# Side-chain replacements in a minibinder against a DUF4154 protein

The starting design is an 84-residue minibinder that lays two helices against its target, a DUF4154 domain-containing protein from Burkholderiales genera incertae sedis.

Target sequence: MSVTLFALPCAAQSPASAAEYQIKAAYLYKFLAYIEWPPQAFEREHAPIAIGVLGSEQLAGELAQAVAGREVNGHDVLVRRLHAGDTAAGLHVLFVGRSDSARIAQIAATVKGQPLLIVSESDDAFALGSAINFLVVDDKVRFDVALRPVEQAGLKVSSRLLAVARKVNTP

Starting design: NNLTPAEKAAIRGALFARINIFYDPIVNRVMRITRRRMDRVDRDYGAKTAEGKRRRRAVDAPAHRIENGLDLGWMAGVNSLAAI

Here is the predicted structure of the unmutated complex.
Amino acid sequence: MSVTLFALPCAAQSPASAAEYQIKAAYLYKFLAYIEWPPQAFEREHAPIAIGVLGSEQLAGELAQAVAGREVNGHDVLVRRLHAGDTAAGLHVLFVGRSDSARIAQIAATVKGQPLLIVSESDDAFALGSAINFLVVDDKVRFDVALRPVEQAGLKVSSRLLAVARKVNTP
Amino acid sequence: NNLTPAEKAAIRGALFARINIFYDPIVNRVMRITRRRMDRVDRDYGAKTAEGKRRRRAVDAPAHRIENGLDLGWMAGVNSLAAI
């Protein structure tokens, strides 16, 4: 009898998947301190930072827990669960999960001129207009940054964020 | 071992909170000290003079390295929670 066992694909398993979204939520919350929105993005000086989540209920849940009862630079943080076709109006950050990654280009075109940070977790998301893209390298959550989408959105990103990114794409 | 996925998630959440409790005061202190030193340089040497600019860089560069190290430490701590 062969001792060859159908090995479980250990790198793709549930514990890494469950922790992955907790960790991505932690990063997403951390990013808020490193991004500067223009003042007109807020109705008033301390209006909330609104984060939309499209295509990942798990991230939406983890993010809601991560931001509960917390402020960033004097702003409360609100998490809005979105579905395809929902408006991105009033958002400061939009996370787009893998299941909706094909929609990034249309969303980016629709929100042109709005200071919105688009964050993704899928291959080729930068070509579609994402500014920050998560990936997993050696079982660690990392992220890449594309400066062109950040600039086009009228946003500024702290050099501290760029220093800890895995990769920074420049124009 | 005997922990449910919900219990593991709760442990990761508690450890994440402890990571922030450890790093936040250190980062805030480094930033506060750096701001005070930069303000002193500006007052004593002028922010736009060659001497002022040189002295600002001498304060800013080590502070930036410390801040980057702290941010990398935070990332390593947060990513280690994947083992839970």

All structures and effects on binding described here are computed rather than measured.

On binder helix 1, R12 and F16 rest against target A19 and A26, while R12 and the backbone of A9 hydrogen-bond to target Q22. On helix 2, L72, W74, M75 and V78 cover a largely nonpolar surface formed by target I23, A26, Y27, K30 and V164. Polar contacts flank this patch: binder D71 meets target Y34 and R160, and binder N79 meets target Y27, K140 and V141.

Each variant is made from the best design so far, called the parent, and only improvements are carried forward. Replacements always refer to the binder.

## L81A

The L81A variant is predicted to be a far weaker binder than the parent. Binder L81, on helix 2, only grazes target A19, yet with alanine there the binder cannot be placed reliably. So small a contact does not explain the loss.

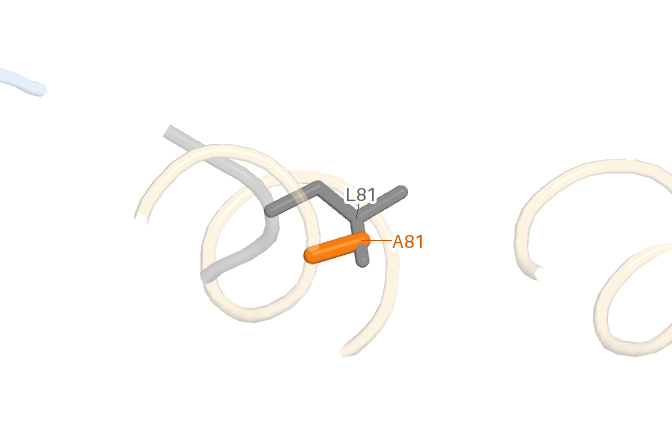
Close-up of L81A, with the old side chain gray and the new one orange; target residues, blue in other close-ups, are too distant to be drawn. These views use one predicted model apiece and draw its polar contacts as dashes; the text counts only contacts that most of the models share.

## V78R

V78R yields a binder expected to grip the target far less firmly than the parent. The valine on helix 2 sits against target I23, whereas the arginine variant has no dependable binding position. A long, charged side chain probably suits this nonpolar spot poorly.

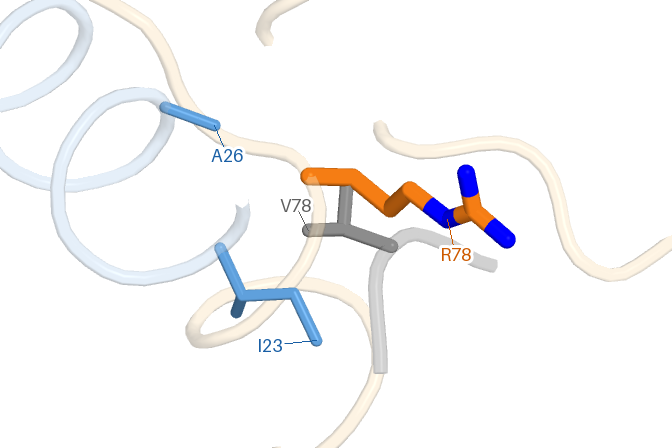
V78R laid onto the parent's pose, with target I23 and A26.

## N68K

The predicted affinity conferred by N68K far exceeds that of the parent. The asparagine on helix 2 only brushes target R160 and A163, while lysine settles against A163. Its longer hydrocarbon stem may cover the alanine better. N68K is carried forward.

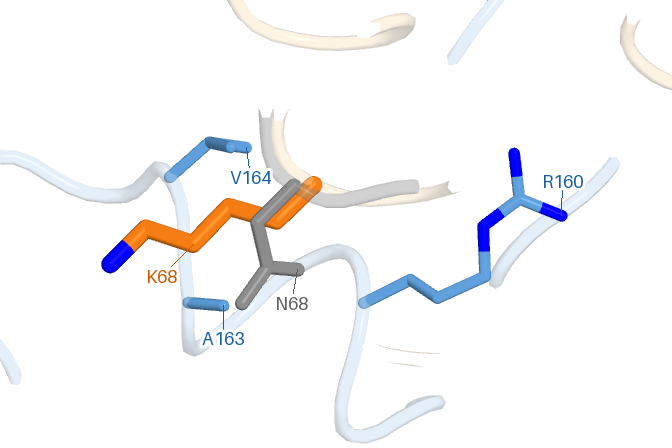
N68K with target R160, A163 and V164.

## D71Q and M75W

With D71Q and M75W applied, modelled binding is greatly reduced. On helix 2, glutamine keeps the aspartate's hydrogen bond to target Y34 but loses its salt bridge to R160. Tryptophan keeps the methionine's contacts with target Y27 and V164 and adds F143. Lost charge pairing or excess bulk could be responsible, but the two cannot be separated here.

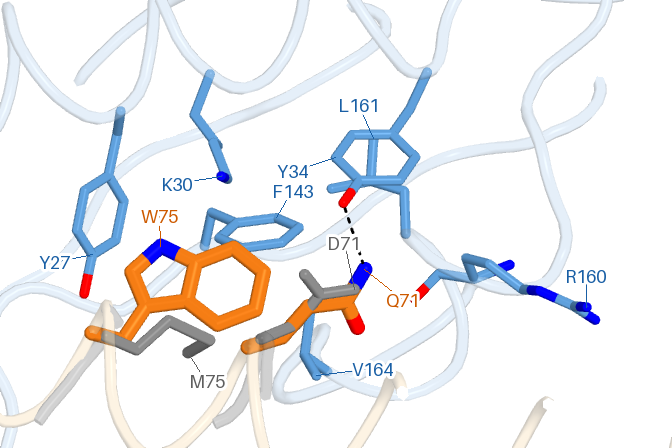
D71Q and M75W with target Y27, Y34, F143, R160 and V164.

## E67K

The E67K variant is predicted to bind about as well as the parent. Both glutamate and lysine lean from helix 2 against target R160, which suggests that side-chain contact matters more than charge here. The parent keeps E67.

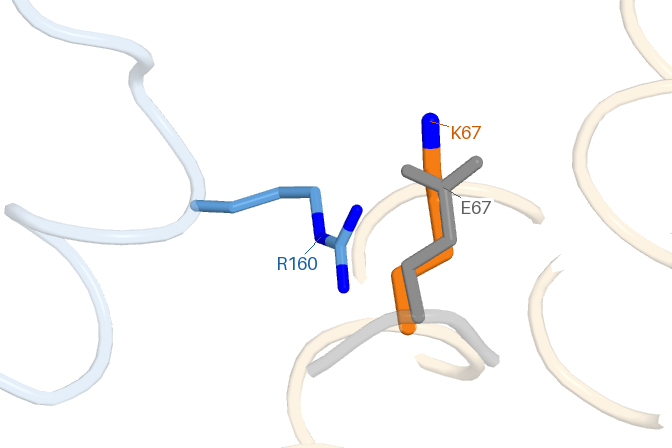
E67K with target R160.

## W74R

W74R yields a binder predicted to hold the target far less firmly than the parent. The tryptophan on helix 2 spans target A26, Y27 and K30, and with arginine no trustworthy arrangement emerges. A flexible, charged chain seems a poor substitute for the broad ring, especially beside the target's positive K30.

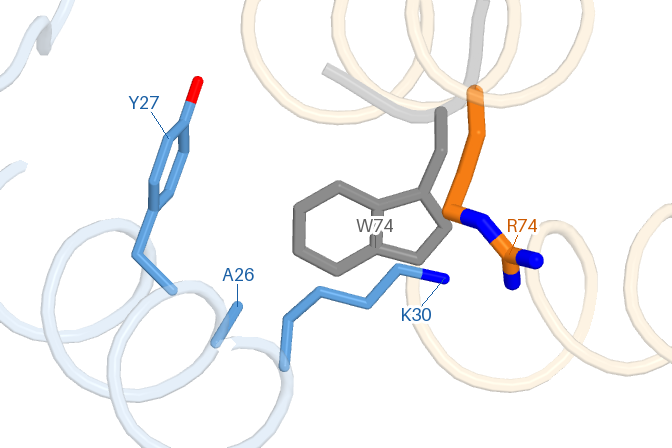
W74R laid onto the parent's pose, with target A26, Y27 and K30.

## N20W

The computed affinity conferred by N20W roughly equals that of the parent. The asparagine on helix 1 hardly reaches target R70, while tryptophan lies against target Y29, K30 and R70. Other contacts rearrange: binder D71 switches its salt bridge from target R160 to K30, and binder V78 leaves target I23. Gains and losses may cancel, and the replacement is not kept.

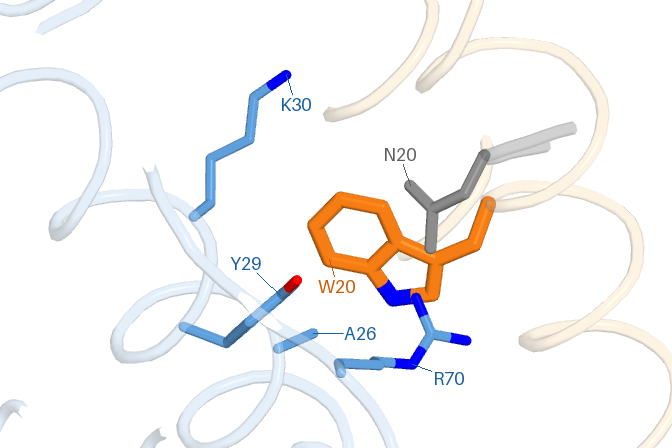
N20W with target A26, Y29, K30 and R70.

## M75Y

With M75Y applied, binding is expected to fall sharply. Methionine touches target Y27 and V164, but tyrosine retains only Y27, and the binder shifts. Together with the earlier variant containing M75W, this suggests that the site suits a flexible chain better than a rigid ring.

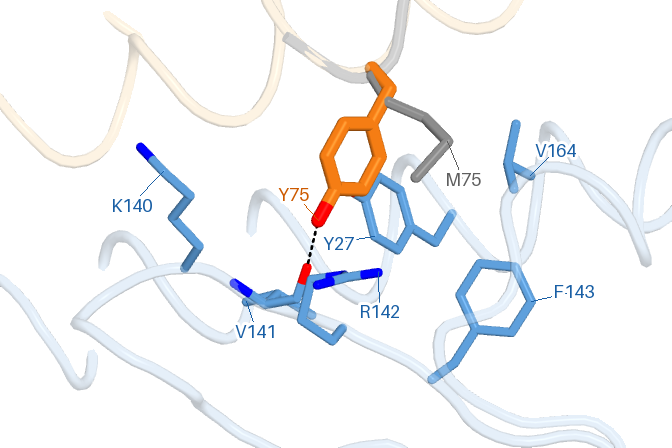
M75Y with target Y27, F143 and V164.

## V78W and A82L

The variant with V78W and A82L is predicted to be a much weaker binder than the parent. Both helix 2 positions gain contacts: tryptophan extends beyond target I23 to A26, Y27 and K30, and leucine meets target A19, E20, I23 and K140 where alanine only skimmed the surface. However, binder A9 loses its hydrogen bond to target Q22, and binder K68 leaves target A163. The combined bulk may unseat these distant contacts.

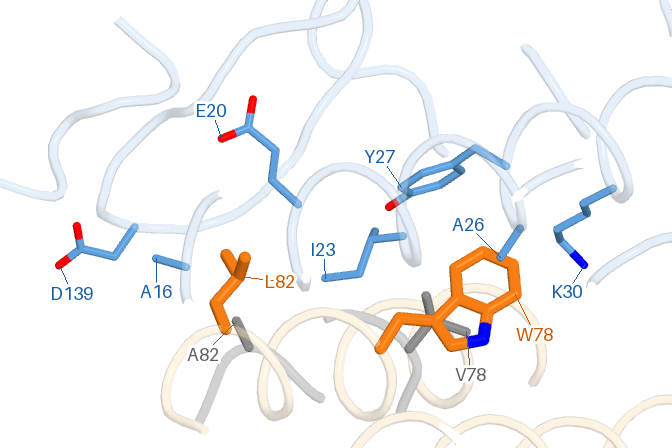
V78W and A82L with target E20, I23, A26, Y27 and K30.

## V27D

V27D yields a binder expected to grip far less firmly than the parent. The valine on helix 1 makes only glancing contact with target R160, and the aspartate variant cannot be positioned with confidence. The contacts offer little explanation, although a charge here might disturb the binder's own packing.

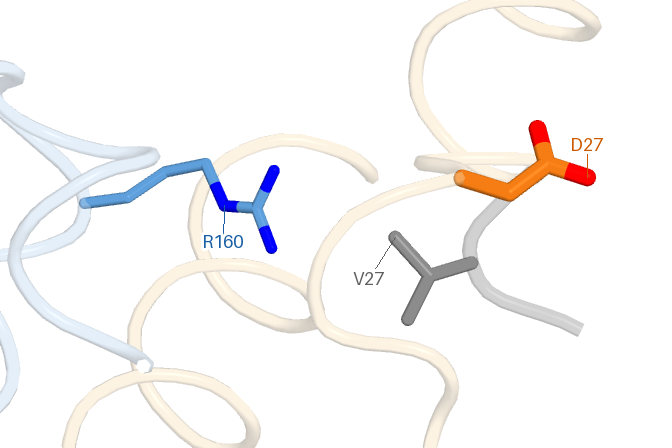
V27D laid onto the parent's pose, with target R160.

## W74M

The predicted affinity conferred by W74M trails far behind that of the parent. Tryptophan's contacts with target A26, Y27 and K30 disappear, methionine finds no lasting partner, and the binder sits differently. Since arginine also fares badly, the ring's size and flat shape probably matter beyond its nonpolar character.

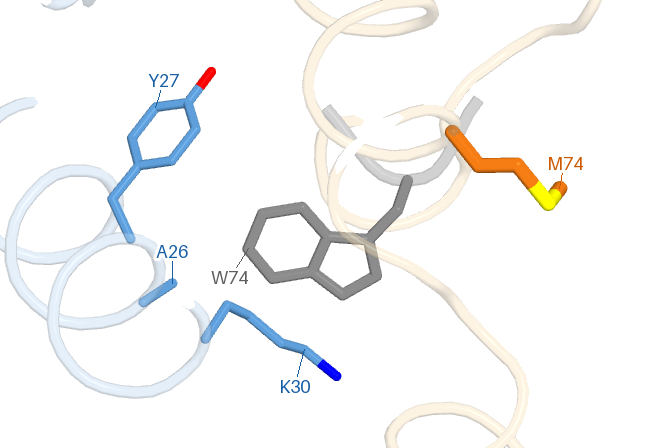
W74M with target A26, Y27 and K30.

## D71F

With D71F applied, modelled binding is enhanced. The aspartate's hydrogen bond to target Y34 and salt bridge to R160 give way to a ring nestled among target K30, Y34, L161 and V164. Meanwhile, binder D60 pairs with target R160, and binder H64 meets target S159 and R160. Phenylalanine appears to fill a nonpolar hollow while the arginine finds another partner. D71F joins N68K in the parent.

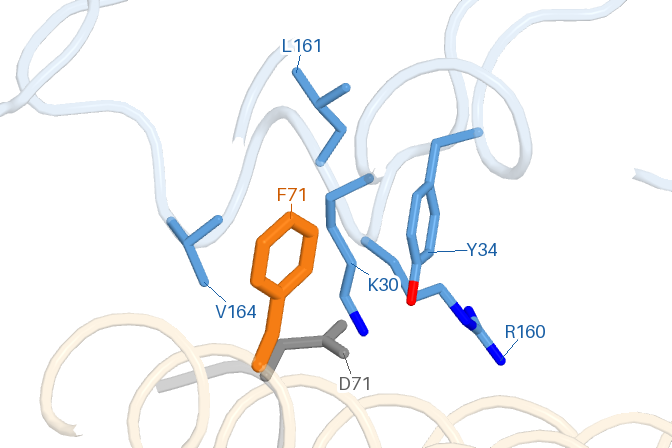
D71F with target K30, Y34, R160, L161 and V164.

## N79W

The N79W variant is predicted to be a weaker binder than the parent. Like asparagine, tryptophan on helix 2 touches target K140 and hydrogen-bonds to target Y27 and the V141 backbone. It also reaches target R142, so the contacts do not account for the decline.

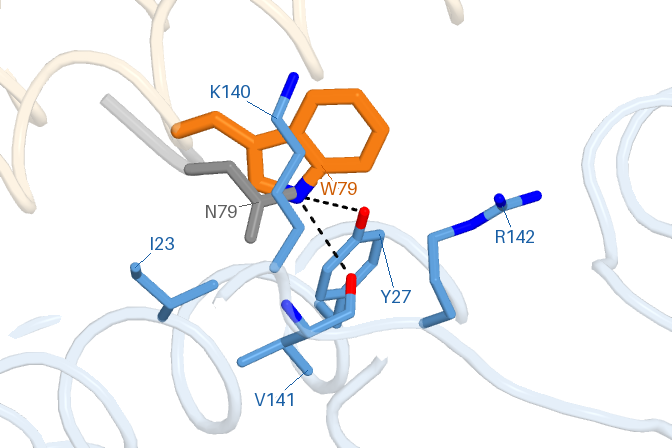
N79W with target Y27, K140, V141 and R142.

## F16R and L81H

F16R and L81H yield a binder expected to grip much less firmly than the parent. Position 16 trades nonpolar contact with target A26 and A66 for contact with Q22 and I23, including a hydrogen bond to Q22. Histidine loses the leucine's light touch on target A19 and I23, and binder R12 lets go of target A19 and Q22. The binder's arginines may compete for target Q22, but either replacement could cause the loss.

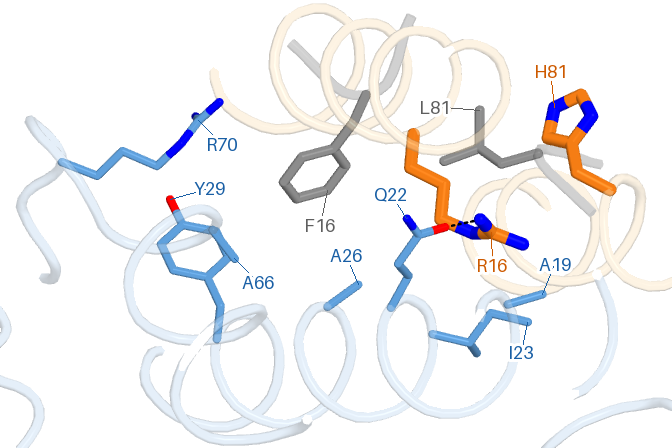
F16R and L81H with target A19, Q22, I23, A26 and A66.

## N20W and A82Y

The computed affinity conferred by N20W and A82Y trails that of the parent. Tryptophan again covers target Y29, K30 and R70. Where alanine scarcely met the target, tyrosine hydrogen-bonds to target E20 and touches I23, V136, D139 and V141. Binder V78 leaves target I23, however, and binder F16 leaves target A66. N20W alone was neutral in an earlier parent, which casts suspicion on A82Y without isolating it.

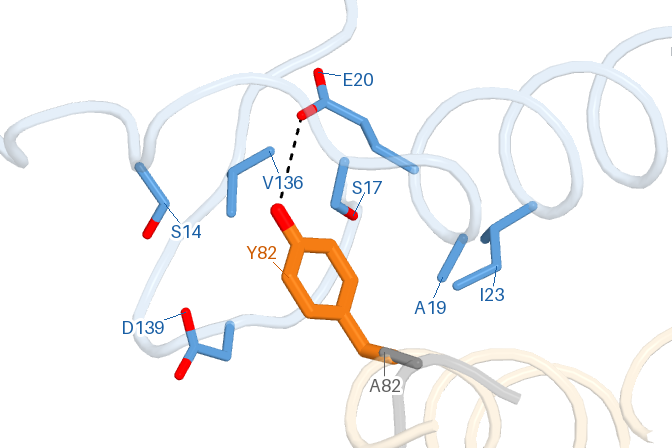
A82Y with target A19, E20, I23, V136 and D139.

## E67G

With E67G applied, predicted binding is greatly reduced. Glutamate lies along target R160 and, in this parent, forms a salt bridge with it, while glycine hardly reaches it. Because lysine was tolerated earlier, lost side-chain contact or glycine's tendency to loosen helices is a likelier cause than lost charge.

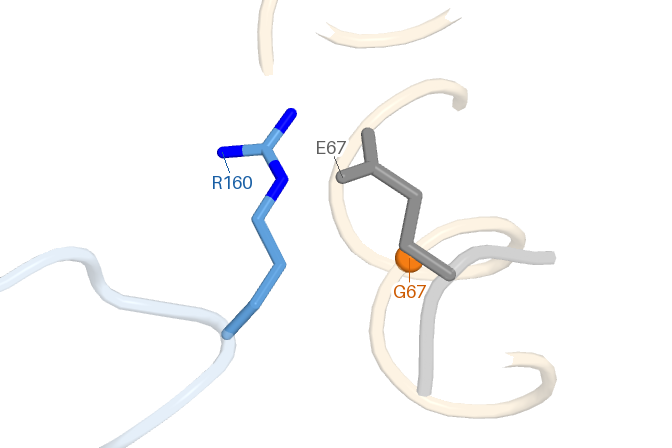
E67G with target R160.

## F16I and I21D

The variant with F16I and I21D is predicted to be a stronger binder than the parent. On helix 1, position 16 moves from target A26 and A66 to Q22, and position 21, previously without a stable partner, forms a salt bridge with target R70. The backbone of binder A17 also hydrogen-bonds to that arginine, and binder N20 and D24 settle against target Y29. Helix 1 seems better seated, although neither replacement can be credited alone. Both are kept.

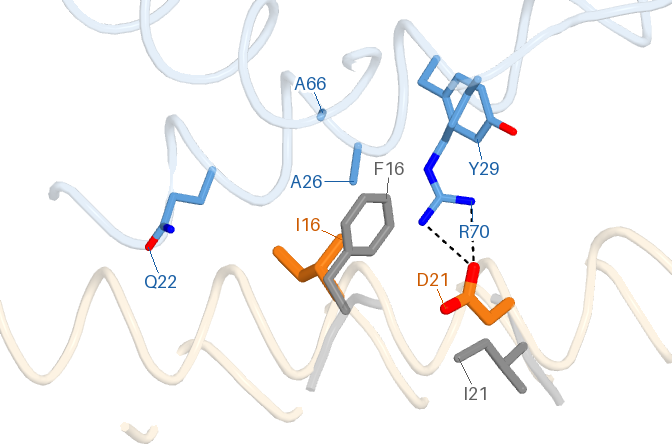
F16I and I21D with target Q22, A26, Y29, A66 and R70.

## The resulting design

The best design carries F16I, I21D, N68K and D71F. It is predicted to bind far better than the starting design, and its interface is modelled with confidence.

Final sequence: NNLTPAEKAAIRGALIARINDFYDPIVNRVMRITRRRMDRVDRDYGAKTAEGKRRRRAVDAPAHRIEKGLFLGWMAGVNSLAAI

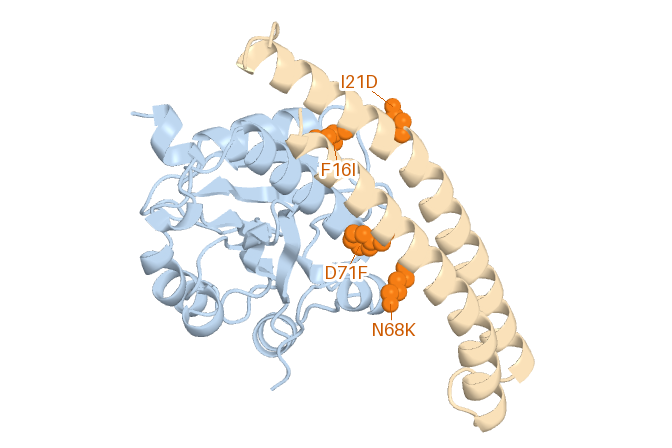
The whole final complex, with the target pale blue, the binder pale orange and the side chains that differ from the start as orange spheres.

## What this target wants from a binder

The predictions favor a nonpolar core on binder helix 2: phenylalanine at 71 among target Y34, L161 and V164, tryptophan at 74 across target A26, Y27 and K30, and flexible methionine at 75 against target Y27 and V164. Beside this core, they favor lysine at 68 against target A163 and a compact, hydrogen-bonding asparagine at 79.

Around the edges, the favored design offers acidic partners to the target's arginines, with binder D21 and D24 meeting target R70 and binder D60 and E67 meeting target R160. Binder D21 is supported only together with I16, and position 67 seems to need a long side chain more than a particular charge.

The predictions argue against putting arginine at binder position 78 or aspartate at 27, removing the ring at 74, adding one at 75, or trimming 67 or 81. Variants with bulkier residues at 78, 79 or 82 also fare worse despite touching more of the target there, so an added contact is best judged alongside what happens across the rest of the interface.